The starting design was an 87-residue minibinder against the inhibitor of trypsin and Hageman factor, a protein from flowering plants.

Target sequence: SSCPGKSSWPHLVGVGGSVAKAIIERQNPNVKAVILEEGTPVTKDFRCNRVRIWVNKRGLVVSPPRIG

Starting binder sequence: MEELFRRLVRRVARLAERRGVASSSDAERLARRIVDEIQRNYGEEFREIARRERFSRARLERMWARVVMALAMDIVDEMKAEQRRRQ

Predicted starting complex, target first:
């Protein structure tokens, strides 16, 4: 892919969403991370400046965040 | 919290040794530097998040354990990549 910087954060599974957002945005300043509860409908487009952080009802990251 | 971070330093030291970025004699010193850097770079922001979201003591400890190991892995992987570039 042509997206600049770090693109995936697999070891953040189990981290709280707000903490994961802080880490992601520091490690790649070109992205904005958005915290979403599982099941939230989203568009199927792709953006290099976006990371979706999927969390469970406890607010914990359930899947590896990545650019998309 | 002091005992938690002592345990995390030991875990990071074992990681550094397993990944080959430190000898057994240097591993704990390197781990202390890594953990100190993480606290310096993220500590205020993480404490503010924990306060704002009203973390229990147990949740705060789990957060720190997960985050320190996640960030330490990133740092150790970068150190190993740097070693390979110099070879």
């Amino acid at each position: 892919s042509s997206c600049p910087g770090k693109s995936s954060w697999p070891h953040l599974v189990g981290v709280g969403g707000s903490v994961a957002k802080a880490i992601i945005e520091r490690q790649n300043p070109n992205v904005k991370a958005v915290i979403l509860e599982e099941g939230t409908p989203v568009t199927k487009d792709f953006r290099c400046n976006r990371v979706r952080i999927w969390v469970n009802k406890r607010g914990l990251v359930v899947s590896p965040p990545r650019i998309g | 919290m002091e005992e938690l971070f002592r345990r995390l330093v030991r875990r990071v030291a074992r990681l550094a040794e397993r990944r080959g970025v430190a000898s057994s004699s240097d591993a704990e010193r390197l781990a202390r530097r890594i953990v100190d850097e993480i606290q310096r770079n993220y500590g205020e922001e993480f404490r503010e998040i924990a306060r704002r979201e009203r973390f229990s003591r147990a949740r705060l400890e789990r957060m720190w354990a997960r985050v320190v190991m996640a960030l330490a892995m990133d740092i150790v992987d970068e150190m190993k990549a740097e070693q390979r570039r110099r070879q």

All structures were modelled, and every effect on binding was judged from computed scoring of the interface rather than measured.

The binder met the target with its second and third helices. On helix 2, Tyr42, Glu45, Phe46 and Ile49 lay along a target helix, together covering its Ser18, Val19, Ala22, Ile23 and Arg26. Target Arg26 also formed a salt bridge with binder Glu45 and a hydrogen bond with the backbone of binder Asn41, while binder Glu53 hydrogen-bonded to target Ser18.

On helix 3, Met63 rested on target Val19, Val67 and Leu71 on target Ile23, and Arg66 and Ala70 on the target's loop residues Gly14 and His11, respectively. Binder Asp74 paired with target Lys6 and hydrogen-bonded to target Gln27. Each mutant below was made from, and compared with, the best binder up to that point, called the baseline.

## Mutant 1: positions 45 and 53

The p.Glu45Arg + p.Glu53Ala mutant scored far below the starting design. It could not be placed reliably on the target. Arginine put a positive charge where glutamate had paired with target Arg26, and alanine lacked the group that had bonded to target Ser18. Either change could have been responsible.

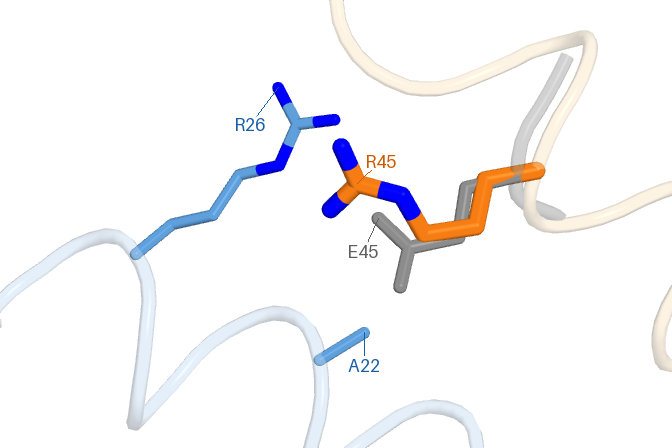
The p.Glu45Arg mutation overlaid on the earlier pose, with the old side chain in gray, the new one in orange, and target Ala22 and Arg26 in blue. Here and below, any dashes link polar atoms that lie close in one sampled model; some don't hold up in repeat predictions, and the text doesn't count them.

## Mutant 2: position 42

Predicted binding was improved by p.Tyr42Phe. Without its hydroxyl, the ring still lay against target Ile23 and Arg26. Elsewhere, binder Asp77 gained a hydrogen bond to target His11, and binder Asp74 lost its bond to target Gln27. This exchange did not clearly explain the gain. The mutant became the baseline.

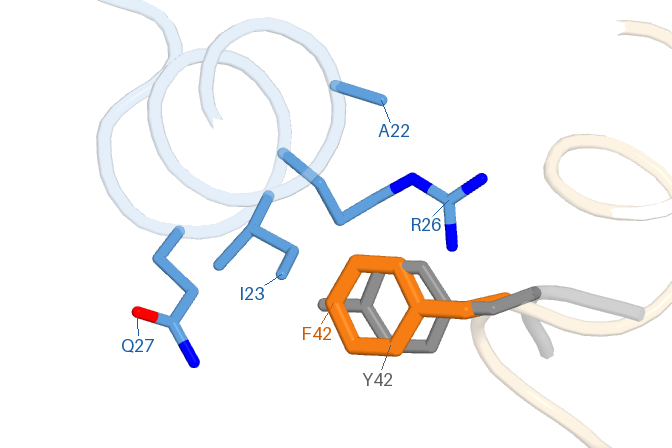
The p.Tyr42Phe mutation beside target Ala22, Ile23, Arg26 and Gln27.

## Mutant 3: position 70

The p.Ala70Asn mutation was predicted to destabilize the complex severely. Asparagine kept alanine's contact with target His11 and added a hydrogen bond to its backbone. However, binder Asp77 lost its bond to that histidine, and binder Leu71 came away from target Ile23. The larger side chain may have shifted helix 3, costing more than the new bond supplied.

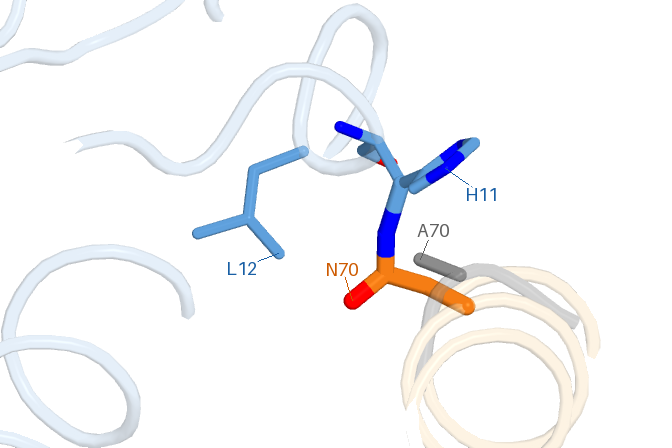
The p.Ala70Asn mutation with target His11 and Leu12.

## Mutant 4: position 49

With p.Ile49Ala, predicted binding was greatly reduced. Isoleucine had covered target Ser18 and Val19, whereas the alanine mutant had no dependable binding orientation. A lone methyl group was probably too small to bury this part of the target helix.

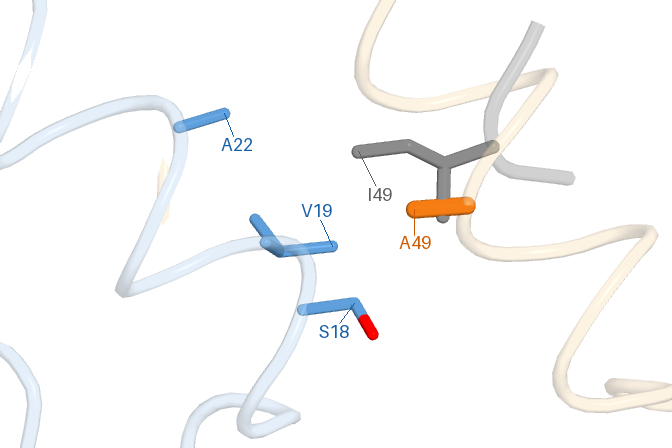
The p.Ile49Ala mutation near target Ser18, Val19 and Ala22.

## Mutant 5: position 53

The p.Glu53Pro mutant scored far below the baseline. Its position on the target was uncertain. Proline could not replace glutamate's hydrogen bond to target Ser18 and, lacking a backbone amide hydrogen, may also have distorted helix 2.

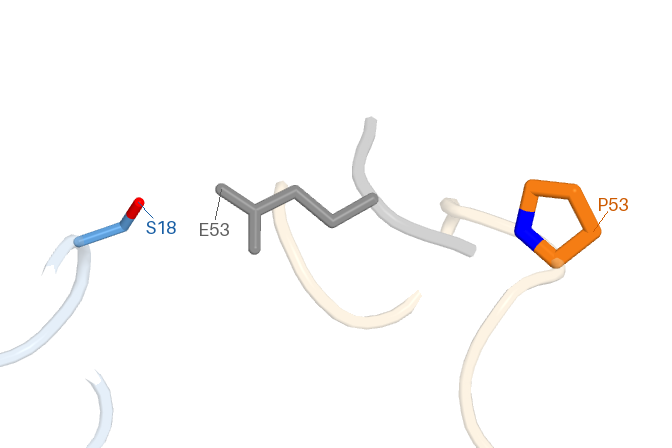
The p.Glu53Pro mutation superimposed on the earlier pose, with target Ser18.

## Mutant 6: positions 63 and 80

Together, p.Met63Gln + p.Lys80Leu were predicted to stabilize the complex. Where methionine had rested on target Val19, glutamine lay against target Val15 and hydrogen-bonded to the backbone of the flanking Gly14 and Gly16. An amide suits such a loop because it can both donate and accept hydrogen bonds, and glycine leaves the backbone accessible. Binder Phe46 and Leu71 lost their packing against target Ile23.

Neither lysine nor leucine at position 80 touched the target consistently. Gln63 was therefore the likelier contributor, although the mutations were not tested separately. Both were carried forward.

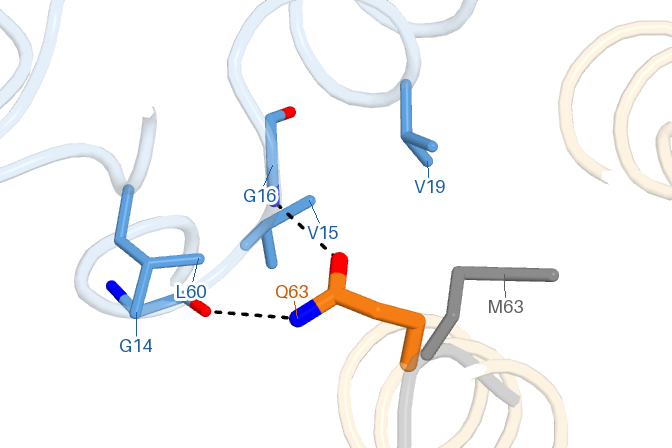
The p.Met63Gln mutation with target Gly14, Val15, Gly16, Val19 and Leu60.

## Mutant 7: position 63

Predicted binding was sharply reduced by p.Gln63His. Histidine kept the backbone bond to target Gly16 but lost the bond to Gly14 and the contact with Val15, which binder Arg66 now touched. The rigid ring apparently could not bridge the loop as the flexible glutamine had.

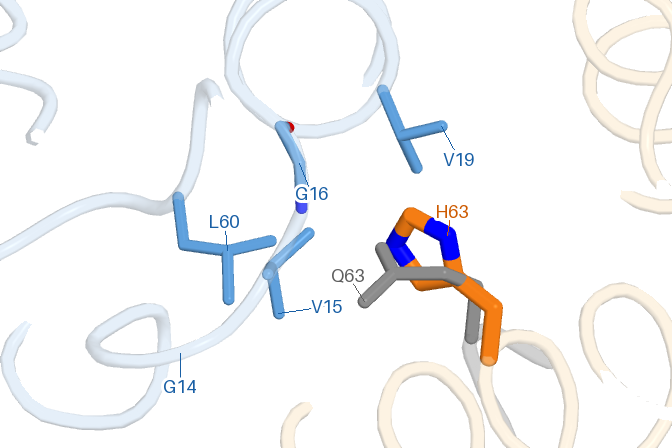
The p.Gln63His mutation among target Gly14, Val15, Gly16, Val19 and Leu60.

## Mutant 8: position 71

The p.Leu71Gln mutation left predicted binding essentially unchanged. Leucine had only grazed target Ile23 and Gln27, while glutamine formed a hydrogen bond to the latter. That bond may merely have repaid the cost of stripping water from the two amides. The baseline kept Leu71.

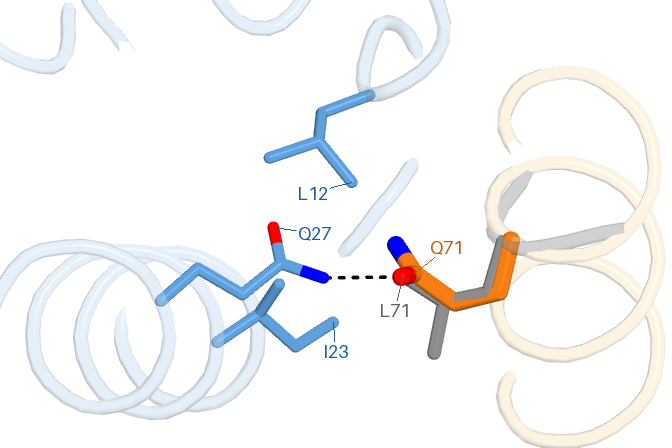
The p.Leu71Gln mutation near target Leu12, Ile23 and Gln27.

## Mutant 9: position 73

A large destabilization of the complex was predicted for p.Met73Gly. In the baseline, methionine lay against target His11, which glycine scarcely reached. Besides giving up that contact, glycine makes the backbone more flexible and may have loosened helix 3.

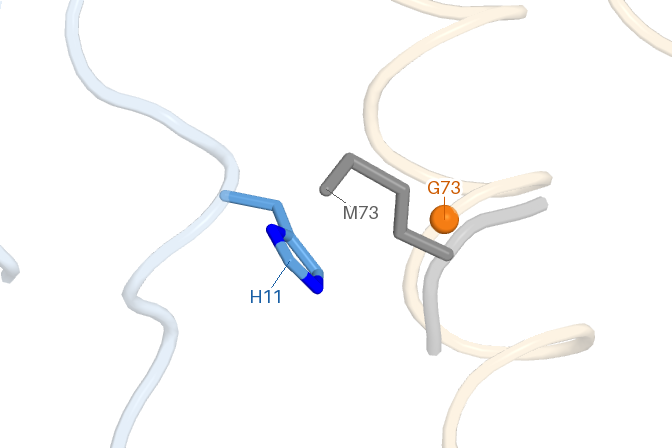
The p.Met73Gly mutation beside target His11.

## Mutant 10: positions 53 and 70

The p.Glu53Asp + p.Ala70Glu mutant scored far below the baseline. The shorter Asp53 still hydrogen-bonded to target Ser18. Glu70 kept the contact with target His11 and reached further, touching the target's Leu12 and forming a salt bridge with its Lys6. Binder Arg66 gained a bond to the backbone of target Val13 and a contact with Val15.

Against these gains, binder Gln63 and Asp77 lost their bonds to target Gly14 and His11, respectively. Crowding at position 70 would fit the earlier asparagine result, but a cost from Asp53 could not be excluded.

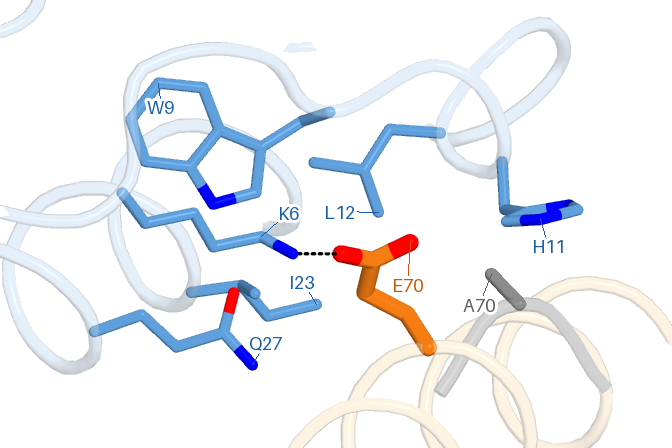
The p.Ala70Glu mutation with target Lys6, Trp9, His11, Leu12, Ile23 and Gln27.

## Mutant 11: positions 63 and 71

Combining p.Gln63Phe + p.Leu71Asn greatly reduced predicted binding. No trustworthy arrangement of the complex emerged. Phenylalanine could not make glutamine's hydrogen bonds to the target loop, whereas asparagine replaced a leucine that only brushed target Ile23 and Gln27. Position 63 was the more plausible cause, though it was not isolated.

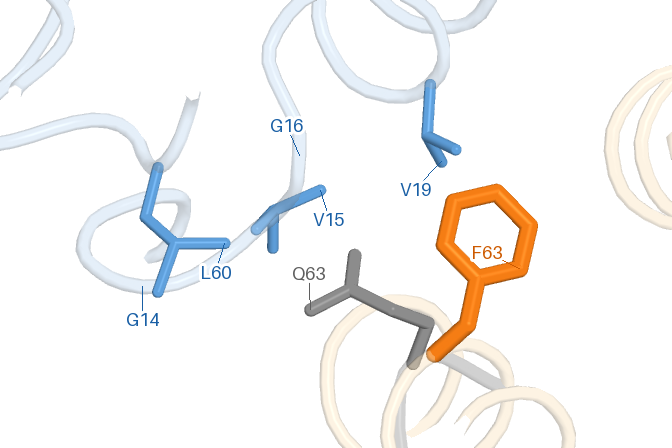
The p.Gln63Phe mutation overlaid on the earlier pose, with target Gly14, Val15, Gly16, Val19 and Leu60.

## Mutant 12: positions 42 and 55

The pair p.Phe42Val + p.Phe55Lys was predicted to destabilize the complex strongly. In this baseline, the ring at position 42 spanned target Ile23, Arg26 and Gln27. Valine hardly reached Ile23, although binder Leu71 regained its contact there. In a binder loop, Lys55 gave up phenylalanine's glancing contact with target Val19. Loss of either aromatic ring could have contributed.

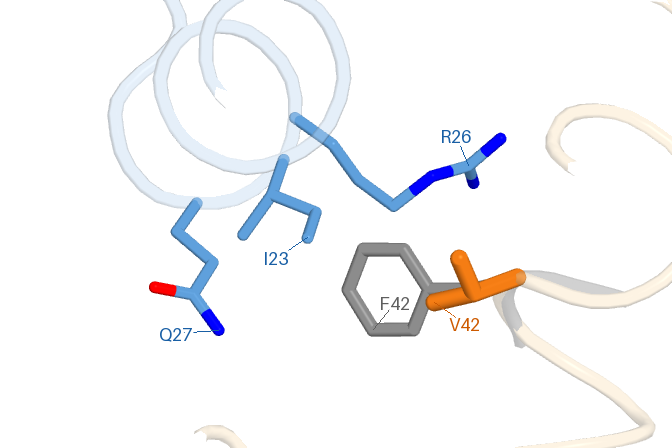
The p.Phe42Val mutation beside target Ile23, Arg26 and Gln27.

## Mutant 13: positions 49 and 73

With p.Ile49Leu + p.Met73Leu, the binder scored far below the baseline. Leu49 still covered target Ser18 and Val19, and Leu73 still met target His11. Only the contact between binder Glu45 and target Ala22 disappeared. Side-chain shape may have mattered, but the contacts did not account for so large a drop.

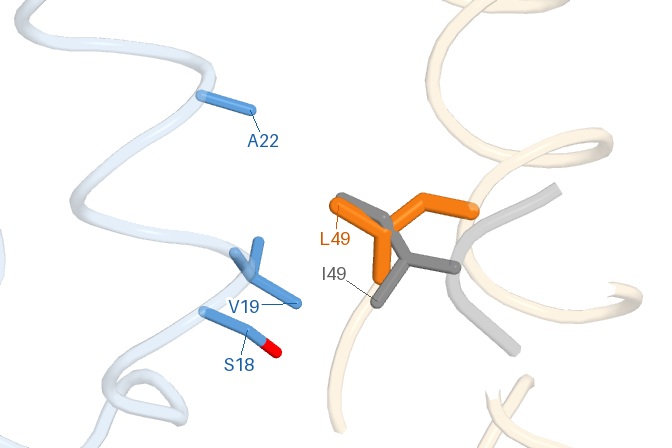
The p.Ile49Leu mutation with target Ser18, Val19 and Ala22.

## Mutant 14: positions 42 and 45

The p.Phe42Tyr + p.Glu45Ile mutant scored above the baseline. The restored tyrosine stayed against target Ile23 and Arg26 and now hydrogen-bonded to target Gln27. Isoleucine gave up the salt bridge to target Arg26 but kept the contact with target Ala22, whose methyl group suits a nonpolar neighbor.

Tyrosine had scored below phenylalanine earlier, so the gain may have come from Ile45 or from a better fit of tyrosine in its new surroundings. Both mutations entered the baseline.

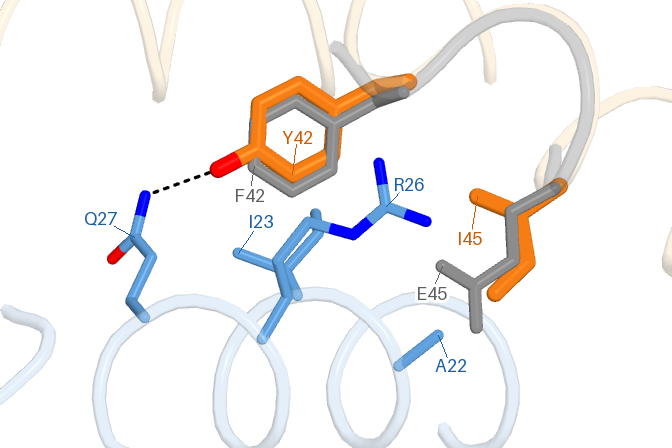
The p.Phe42Tyr + p.Glu45Ile mutations with target Ala22, Ile23, Arg26 and Gln27.

## Mutant 15: positions 42 and 70

Predicted binding was greatly reduced by p.Tyr42Ala + p.Ala70Thr. The mutant had no well-defined placement on the target. Alanine removed both the ring that had covered target Ile23 and Arg26 and the hydroxyl that had bonded to target Gln27. Threonine added a branched side chain, less favorable in helices, next to target His11. Their effects could not be separated.

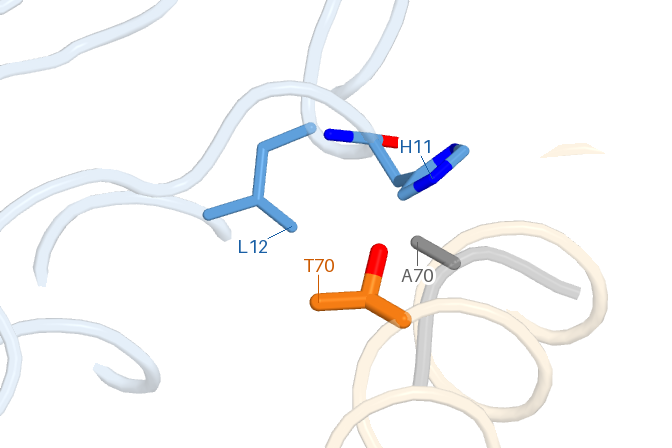
The p.Ala70Thr mutation near target His11 and Leu12.

## Mutant 16: position 41

The p.Asn41Asp mutant scored about level with the baseline. Both residues bonded to target Arg26 through their own backbone, which probably explained why the side chain's charge mattered little. Asn41 was retained.

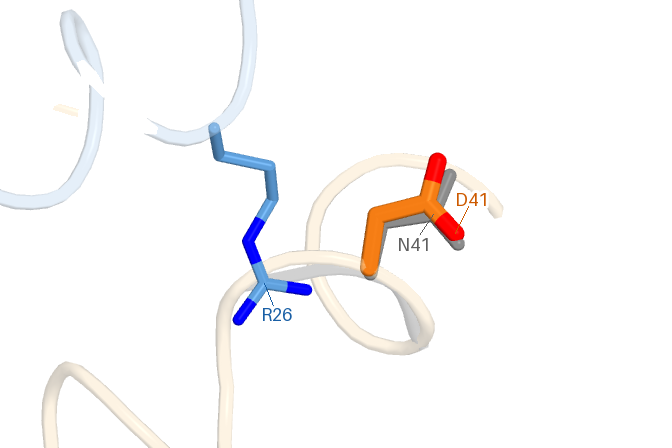
The p.Asn41Asp mutation beside target Arg26.

## Mutant 17: position 73

After p.Met73Ser, predicted binding was about unchanged. Serine, like methionine, lay against target His11, so a long nonpolar side chain seemed unnecessary. The earlier glycine penalty more likely reflected backbone flexibility or the near-complete loss of this contact. Met73 stayed in the baseline.

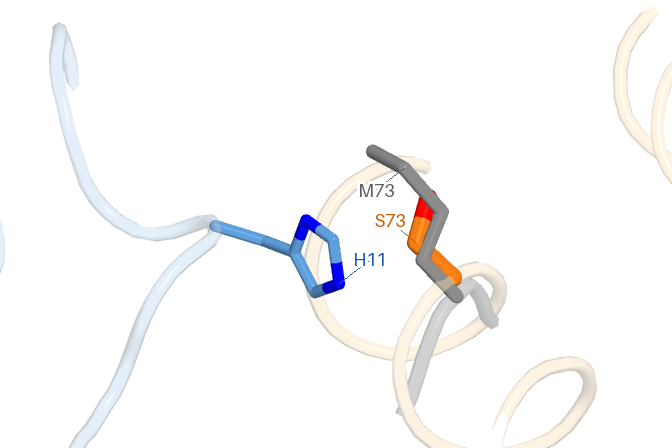
The p.Met73Ser mutation with target His11.

## The final design and the target's preferences

Mutant 14 was the best design overall and scored far above the start, with a confidently predicted interface. It carried p.Glu45Ile + p.Met63Gln + p.Lys80Leu, position 42 having returned to tyrosine.

Final binder sequence: MEELFRRLVRRVARLAERRGVASSSDAERLARRIVDEIQRNYGEIFREIARRERFSRARLERQWARVVMALAMDIVDEMLAEQRRRQ

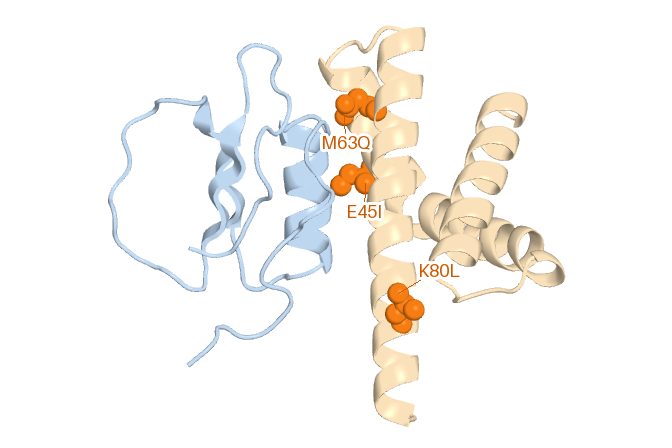
The final complex, with the target in pale blue, the binder in pale orange, and side chains that differ from the start as orange spheres.

Along the target helix, the predictions favored a largely nonpolar binder face. It had an aromatic ring at position 42 over target Ile23 and Arg26, isoleucine at 49 over target Ser18 and Val19, and, alongside Tyr42, isoleucine at 45 against target Ala22. The salt bridge to target Arg26 was dispensable in that combination. Binder Glu53 bordered this face with a hydrogen bond to target Ser18.

At the target loop, the predictions favored glutamine at binder position 63 to bridge the backbone of target Gly14 and Gly16. Beside target His11, they favored a small alanine at 70 and accepted methionine or serine at 73. Binder Phe46, Arg66, Val67, Asp74 and Asp77 also made contacts but were never varied, while positions 41 and 71 each tolerated a polar replacement.

The predictions argued against proline at 53, glycine at 73, a small side chain at 49 and histidine at 63. Every mutant that enlarged position 70 or removed the ring at 42 also scored far lower, although most of these carried a second mutation. An added hydrogen bond or salt bridge did not by itself ensure better predicted binding, particularly when existing contacts with the target loop were lost.